# A helical minibinder against a DUF4878 domain-containing protein

The target is a DUF4878 domain-containing protein from Bacteroidales, and the sequence used here may be one domain of it. The site is a largely hydrophobic stretch of helices, bordered by strands and loops.

Target sequence: MTSCSGKERAITQSTIAFLDAYFKTDYALAGTFCTQPMATELKEMLKSVESLDPVVKQMLIAQSKEIKTEILSVEKFKGSDSARVDYRVIMPKGSTPLEKSLSLVKENKEWRIAGLGK

Starting binder, 92 residues: MLSEFERAFARGDPEAVVEALREAIRNFPSSPDERRELLEFFDEYKNHFARAFAFLAQMFQDLSPDQLGWFAEFFFETALRHIRRRRRDRGD

Structure prediction before any mutation:
């Protein structure tokens, strides 16, 4: 069965856009790819970052720009509007990459990030 | 040391995280003057650094010791660059 590439492409595109925004601490943009409950969580993360002294916030933001992600696998669950993506978080200087997952649901014909997993 | 830093980071204990950072500064390969200024800078912004590390724990959920080291090293280098800019702006 090799027929999943188009659906997997949409899931992958949504995930890449989300992860790029999320790990750059652009939670307003990241929230636009999410379900409403997830977007609400990201608003709280944005408040947390915005509460920092500008000097410390700038250091955090500058460091976050060095983070990269790679999609490892996409699993769409047949008979449902849900999916899981496994991805890797890569930091410079030879750090061991962190492997994580997230979940998506299809809402109004769009794949939206619904949860951050391990 | 990394074990204590990792446990403090995972607990989200802001003061423990800051104290782990202060200990790391003592071992950072820099001049004594730069270490002193870095310690003064971290002490000035102590609660904000603790909140920044708690935020990183939330964002990544788990970090390995070498990833924590990367964040610490990057913060030190960025803080030094900031301190040096402050001195130029004051005419030091």
């Amino acid at each position: 069965m090799t027929s999943c590439s188009g659906k997997e492409r949409a899931i992958t595109q949504s995930t890449i856009a989300f992860l790029d925004a999320y790990f750059k601490t652009d939670y307003a943009l990241a929230g636009t790819f999410c379900t409403q409950p997830m977007a609400t969580e990201l608003k709280e993360m944005l408040k947390s970052v915005e509460s920092l002294d500008p000097v410390v916030k700038q250091m955090l933001i500058a460091q976050s720009k060095e983070i990269k992600t790679e999609i490892l696998s996409v699993e769409k669950f047949k008979g449902s509007d849900s999916a899981r993506v496994d991805y890797r978080v890569i930091m410079p200087k030879g750090s061991t990459p962190l492997e994580k997952s997230l979940s998506l649901v299809k809402e109004n014909k769009e794949w939206r990030i619904a949860g951050l997993g391990k | 040391m990394l074990s204590e830093f990792e446990r403090a980071f995972a607990r989200g204990d802001p003061e423990a995280v800051v104290e782990a950072l202060r200990e790391a500064i003592r071992n950072f390969p820099s001049s004594p003057d730069e270490r002193r200024e870095l310690l003064e800078f971290f002490d000035e912004y102590k609660n904000h650094f603790a909140r920044a590390f708690a935020f990183l724990a939330q964002m990544f959920q788990d970090l390995s010791p070498d990833q924590l080291g990367w964040f610490a090293e990057f913060f030190f280098e960025t803080a030094l660059r900031h301190i040096r800019r402050r001195r130029r702006d004051r005419g030091d």

Helix 3 of the binder runs from the target's D53 and V55 toward its Y22 and F23. Helix 4 lies against the target's M59 and Q63 and reaches the loop spanning M91 to T96. All structures and binding effects described here come from computation rather than measurement. Each variant is made by editing the reference, meaning the best design so far, and is compared with it.

1. M59->V, applied to helix 3 of the starting binder, yields a predicted tighter binder. Valine keeps methionine's packing against the target's Y22 and F23, although the backbone hydrogen bond to Y22 disappears. Elsewhere, binder R51 gains target L52 and binder W70 loses target I67. A short, branched side chain may fit beside these rings with less loss of freedom, but the contacts alone do not explain the gain. This variant becomes the reference.

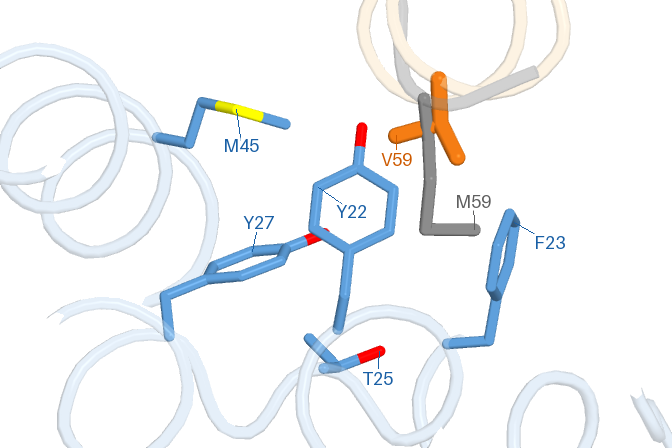
Binder edit M59->V near target Y22, F23 and M45, with the old side chain in gray, the new one in orange and target residues in blue. Dashes in these pictures mark polar contacts in a single prediction; the text counts only contacts that most of the models share.

2. Computationally, the binder carrying F74->M in helix 4 binds far less favorably than the reference. Phenylalanine covers the target's A62, Q63 and E66, whereas methionine reaches only Q63. A broad, rigid ring probably spans this helical surface in a way that a narrow, flexible chain cannot. F74 stays.

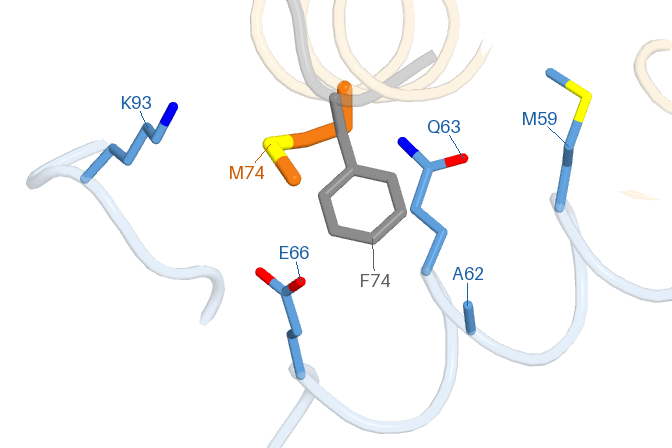
Binder edit F74->M near target A62, Q63 and E66.

3. If F75->W is applied to helix 4, binding is expected to go up. Phenylalanine rests on the target's M59 and Q63. Tryptophan keeps both, extends to V56 and L60, and forms a hydrogen bond with Q63. Binder A52, L56 and W70 also pick up contacts. The indole seems well matched to a hydrophobic patch with a polar edge, since it offers both a larger face and an NH donor. The edit is carried forward.

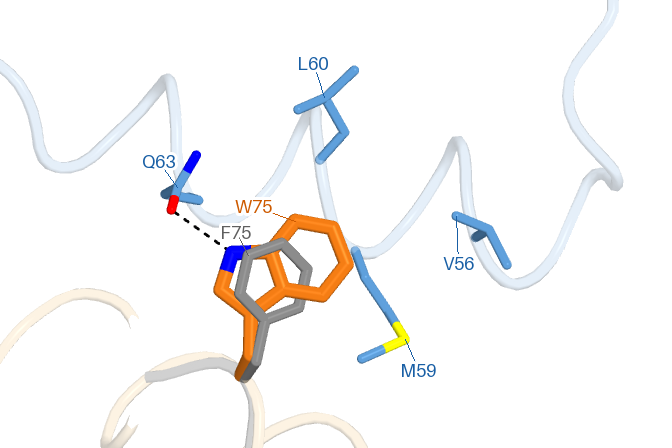
Binder edit F75->W near target V56, M59, L60 and Q63.

4. Here H48->M in helix 3, with W70->Y and E73->W in helix 4, lowers predicted binding. Methionine keeps histidine's packing but lacks its hydrogen bond to the backbone of target D53. Tyrosine holds the target's M91, P92 and K93 while giving up Q63, E66 and I67. Tryptophan at binder position 73 removes the salt bridge to target K93 and finds no lasting partner. Any of these losses could contribute, and the reference is unchanged.

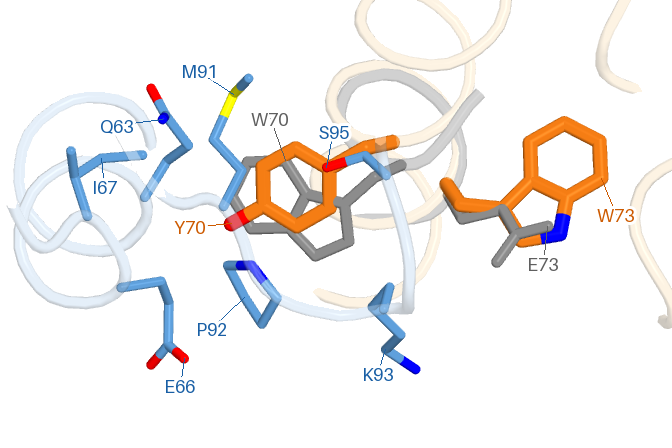
Binder edits W70->Y and E73->W near target Q63, I67, M91 and K93.

5. D66->E, in helix 4, seems not to matter for predicted binding. Aspartate lies against the target's S95 and hydrogen-bonds to the backbone of T96. Glutamate, with the same charge and one more methylene, only grazes S95. That hydrogen bond therefore appears to be worth little, perhaps because water competes for it. D66 is retained.

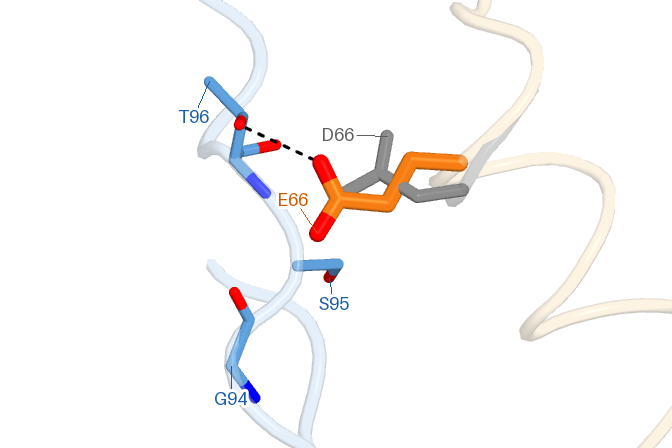
Binder edit D66->E near target G94, S95 and T96.

6. In silico, F60->L in helix 3 should lower affinity for the target. Phenylalanine sits among the target's F23, I67, M91 and L98, and leucine reaches only F23 and M91. Binder Q61 gains a hydrogen bond to target K100, but binder L56, D66 and W70 each lose a contact. Leucine is probably too small for this hydrophobic pocket, and the edit is dropped.

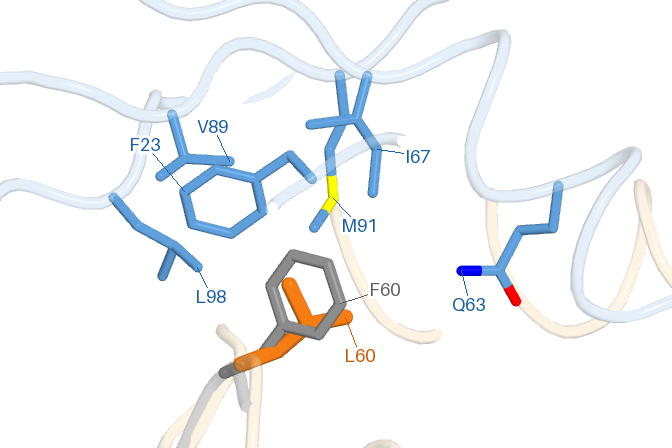
Binder edit F60->L near target F23, I67, M91 and L98.

7. Y45->M in helix 3, D62->P in the following loop and F74->Y in helix 4 together yield a much looser binder in the model. The new methionine keeps the target's D53 and V56 but loses V55. Proline, like the aspartate before it, hardly meets target L98. The new tyrosine hydrogen-bonds to the backbone of target A62 and loses E66. Proline may constrain the loop, or the hydroxyl may displace the ring, but the effects cannot be separated. None of the edits is kept.

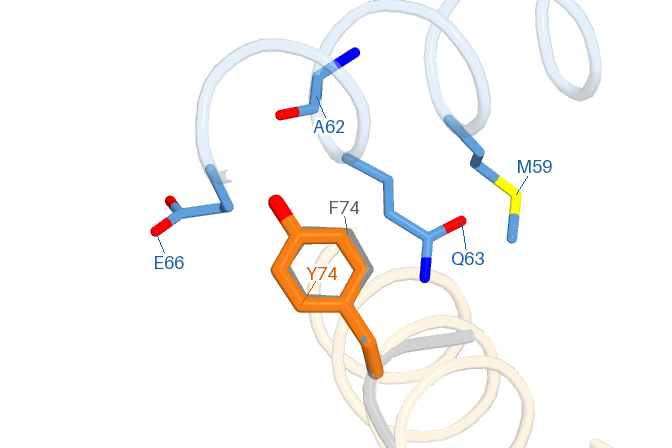
Binder edit F74->Y near target A62, Q63 and E66.

8. The variant with L56->W in helix 3, D62->R in the loop and A79->M in helix 4 is computed to bind less well than the reference. Leucine touches the target's L60 and Q63, while tryptophan packs against L60, S64 and I67 and hydrogen-bonds to Q63. Methionine makes firmer contact with target M59 than alanine does, and arginine remains marginal to target L98. Binder W70 loses target K93, but most changes are gains, so the contacts give no clear explanation. Crowding by the added bulk is one possibility. The reference stands.

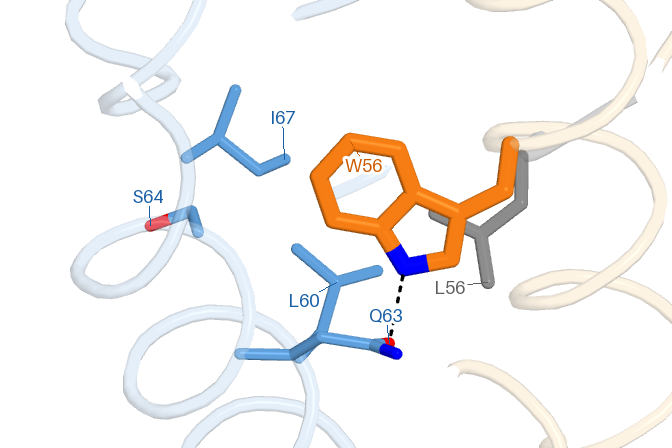
Binder edit L56->W near target L60, Q63, S64 and I67.

9. If F55->A and Q58->E in helix 3 are combined with Q67->R in helix 4, predicted binding falls sharply. Phenylalanine lies against the target's Y27, M45, V49 and L60, and alanine holds none of them. Binder position 58 stays peripheral. Arginine preserves glutamine's contacts with target M91 and the T96 backbone and adds S95. Uncovering the hydrophobic patch at binder position 55 is the likeliest cause, although no variant isolates it. The edits are discarded.

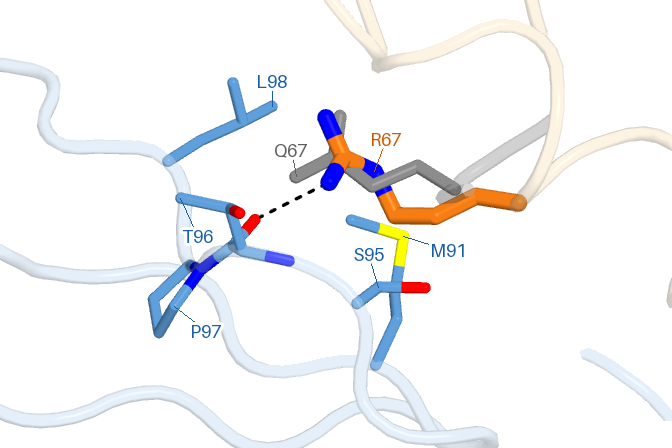
Binder edit Q67->R near target M91, S95 and T96.

10. Here Y45->N, F49->L and F55->L, all in helix 3, raise predicted binding. Asparagine keeps the target's V56 but gives up D53 and V55. Leucine at binder position 49 likewise keeps target V56 and loses M59. Leucine at position 55 trades the target's Y27 and L60 for S48 and, unlike alanine, still covers M45 and V49. Smaller side chains may let the helix settle more comfortably, but the contacts do not account for the gain, and no single edit can be credited. All three enter the reference.

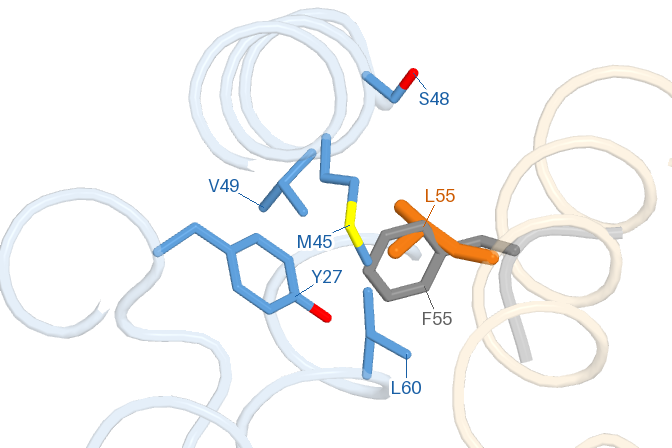
Binder edit F55->L near target Y27, M45, S48, V49 and L60.

11. A52->V in helix 3, Q61->E in the loop and F71->Y in helix 4 seem, as a group, to hurt predicted binding. Valine and glutamate firm up faint contacts with the target's L52 and K118, respectively, and tyrosine keeps phenylalanine's contacts with target Q63 and M91. However, binder L49 loses target V56, and binder L55 loses target S48 and V49. The bulkier valine may lift helix 3, or the hydroxyl may be poorly accommodated. The reference is unchanged.

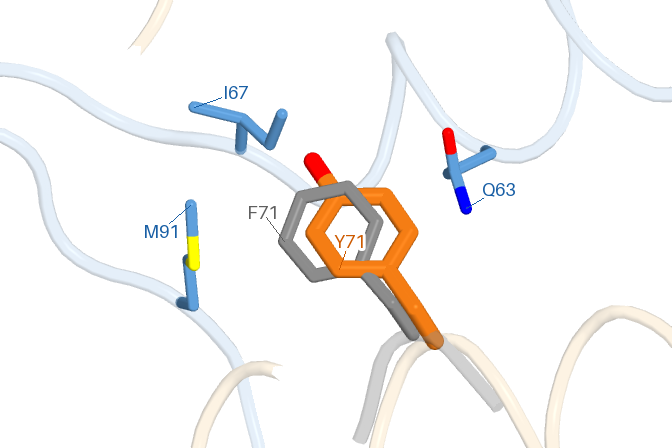
Binder edit F71->Y near target Q63, I67 and M91.

12. In silico, D66->E on the present reference should leave affinity about the same. Glutamate now packs against the target's S95, as aspartate does, but again lacks the hydrogen bond to the T96 backbone. The agreement with variant 5 suggests that either acid serves beside this loop. D66 remains.

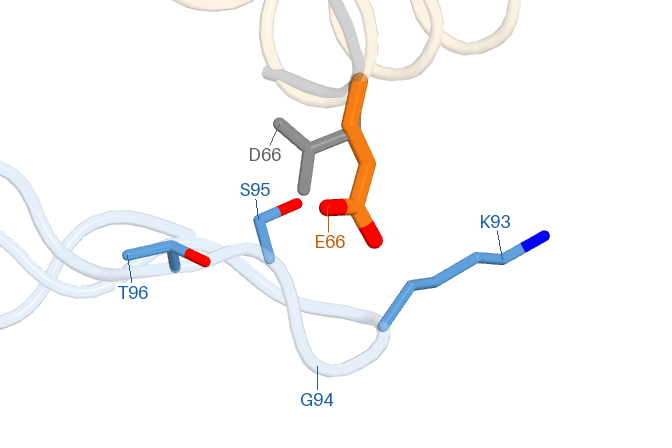
Binder edit D66->E near target K93, S95 and T96.

13. Q58->R, applied to helix 3, yields a binder predicted to be equivalent to the reference. Arginine keeps glutamine's contact with the target's M45 and reaches E41 to form a salt bridge. At the rim of an interface, the cost of desolvating two charges and ordering a long side chain can cancel their attraction, which may be the case here. The edit is not adopted.

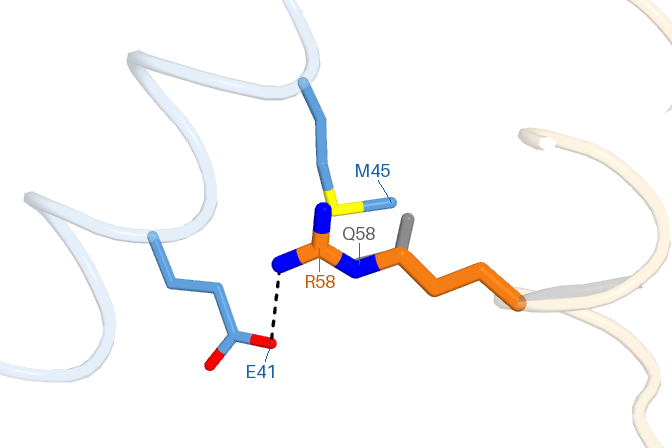
Binder edit Q58->R near target E41 and M45.

14. Computationally, the binder carrying R51->K in helix 3 binds comparably to the reference. Arginine hydrogen-bonds to the side chain and backbone of target S51, whereas lysine leans against target L52. Either the hydrogen bonds contribute little or the new packing replaces their contribution. R51 stays.

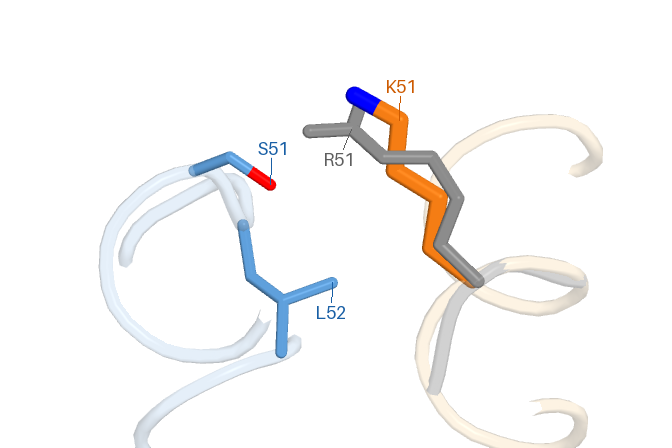
Binder edit R51->K near target S51 and L52.

15. If N45->H is applied to helix 3, binding is expected to stay flat. Histidine keeps asparagine's contact with the target's V56 and adds a hydrogen bond to D53. Meanwhile, binder L55 loses target S48 and V49, and binder D66 loses target S95. The gain and losses may cancel, or all may be minor. N45 is retained.

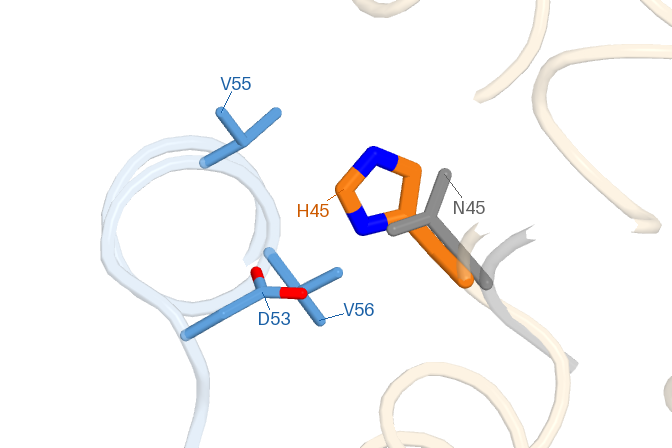
Binder edit N45->H near target D53, V55 and V56.

16. Here F60->L, made on the present reference, greatly lowers predicted binding. Phenylalanine contacts the target's F23, I67, V89, M91 and L98, of which leucine keeps only F23. A backbone hydrogen bond to target K100 appears, but binder W70 loses target I67 and binder F71 loses target M91. As in variant 6, the ring seems both to fill the pocket and to support neighboring contacts. F60 stays.

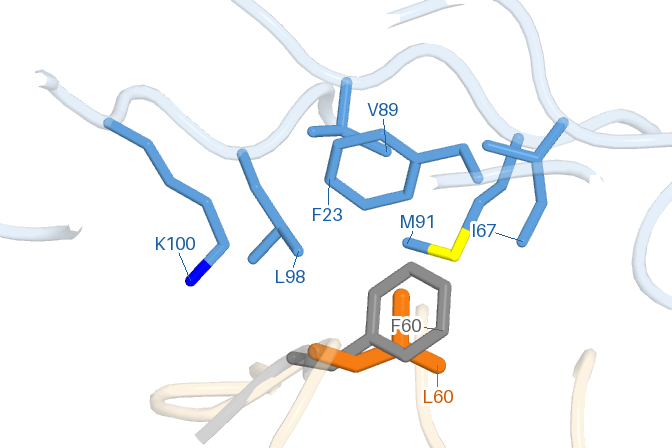
Binder edit F60->L near target F23, I67, V89, M91 and L98.

17. H48->I, in helix 3, seems to hurt predicted binding. Histidine packs against the target's L52, D53 and V56 and hydrogen-bonds to the D53 backbone. Isoleucine loses both L52 and the hydrogen bond. Methionine in variant 4 also lacks that bond, which suggests that this position benefits from a side chain able to pack and donate a hydrogen bond at once. H48 is retained.

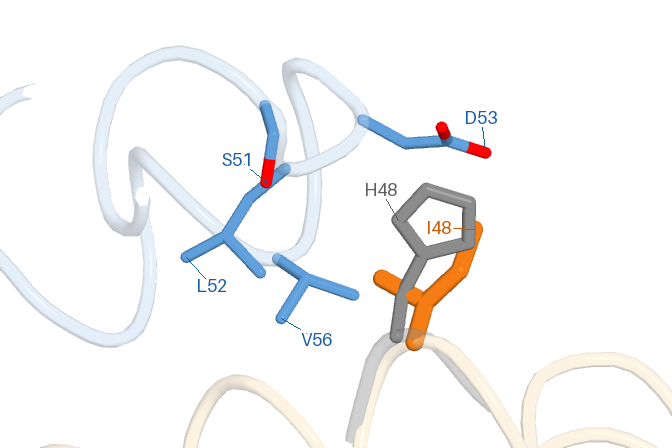
Binder edit H48->I near target L52, D53 and V56.

The best design overall is variant 10, which carries Y45->N, F49->L, F55->L, M59->V and F75->W. It is predicted to bind far better than the starting design, with a confidently modelled interface.

Final binder: MLSEFERAFARGDPEAVVEALREAIRNFPSSPDERRELLEFFDENKNHLARAFALLAQVFQDLSPDQLGWFAEFWFETALRHIRRRRRDRGD

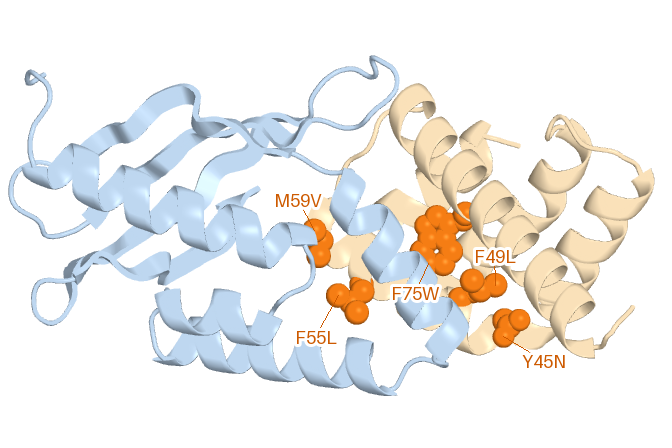
The final complex, with the target in pale blue, the binder in pale orange and side chains that differ from the start as orange spheres.

For this target, the predictions favor aromatic anchors at three binder positions: F60 in the pocket lined by target F23, I67, V89, M91 and L98; F74 across target A62, Q63 and E66; and W75 over target V56, M59 and L60, with a hydrogen bond to Q63. They also favor binder H48 against the target's D53 backbone and a compact valine at binder position 59, beside target Y22 and F23. Binder N45, L49 and L55 are favored as a set, with L55 keeping a hydrophobic cover on target M45 and V49. Binder W70 and E73, which engage the target loop around K93, are sensible to keep, although neither is edited alone.

Binder positions 45, 51, 58 and 66 tolerate the polar exchanges tried singly, and an added hydrogen bond or salt bridge there brings no predicted gain. The predictions argue against aliphatic replacements for binder H48, F60 and F74. Less certainly, because the evidence comes from combined edits, they also disfavor alanine at binder position 55 and extra bulk at positions 52, 56 and 79.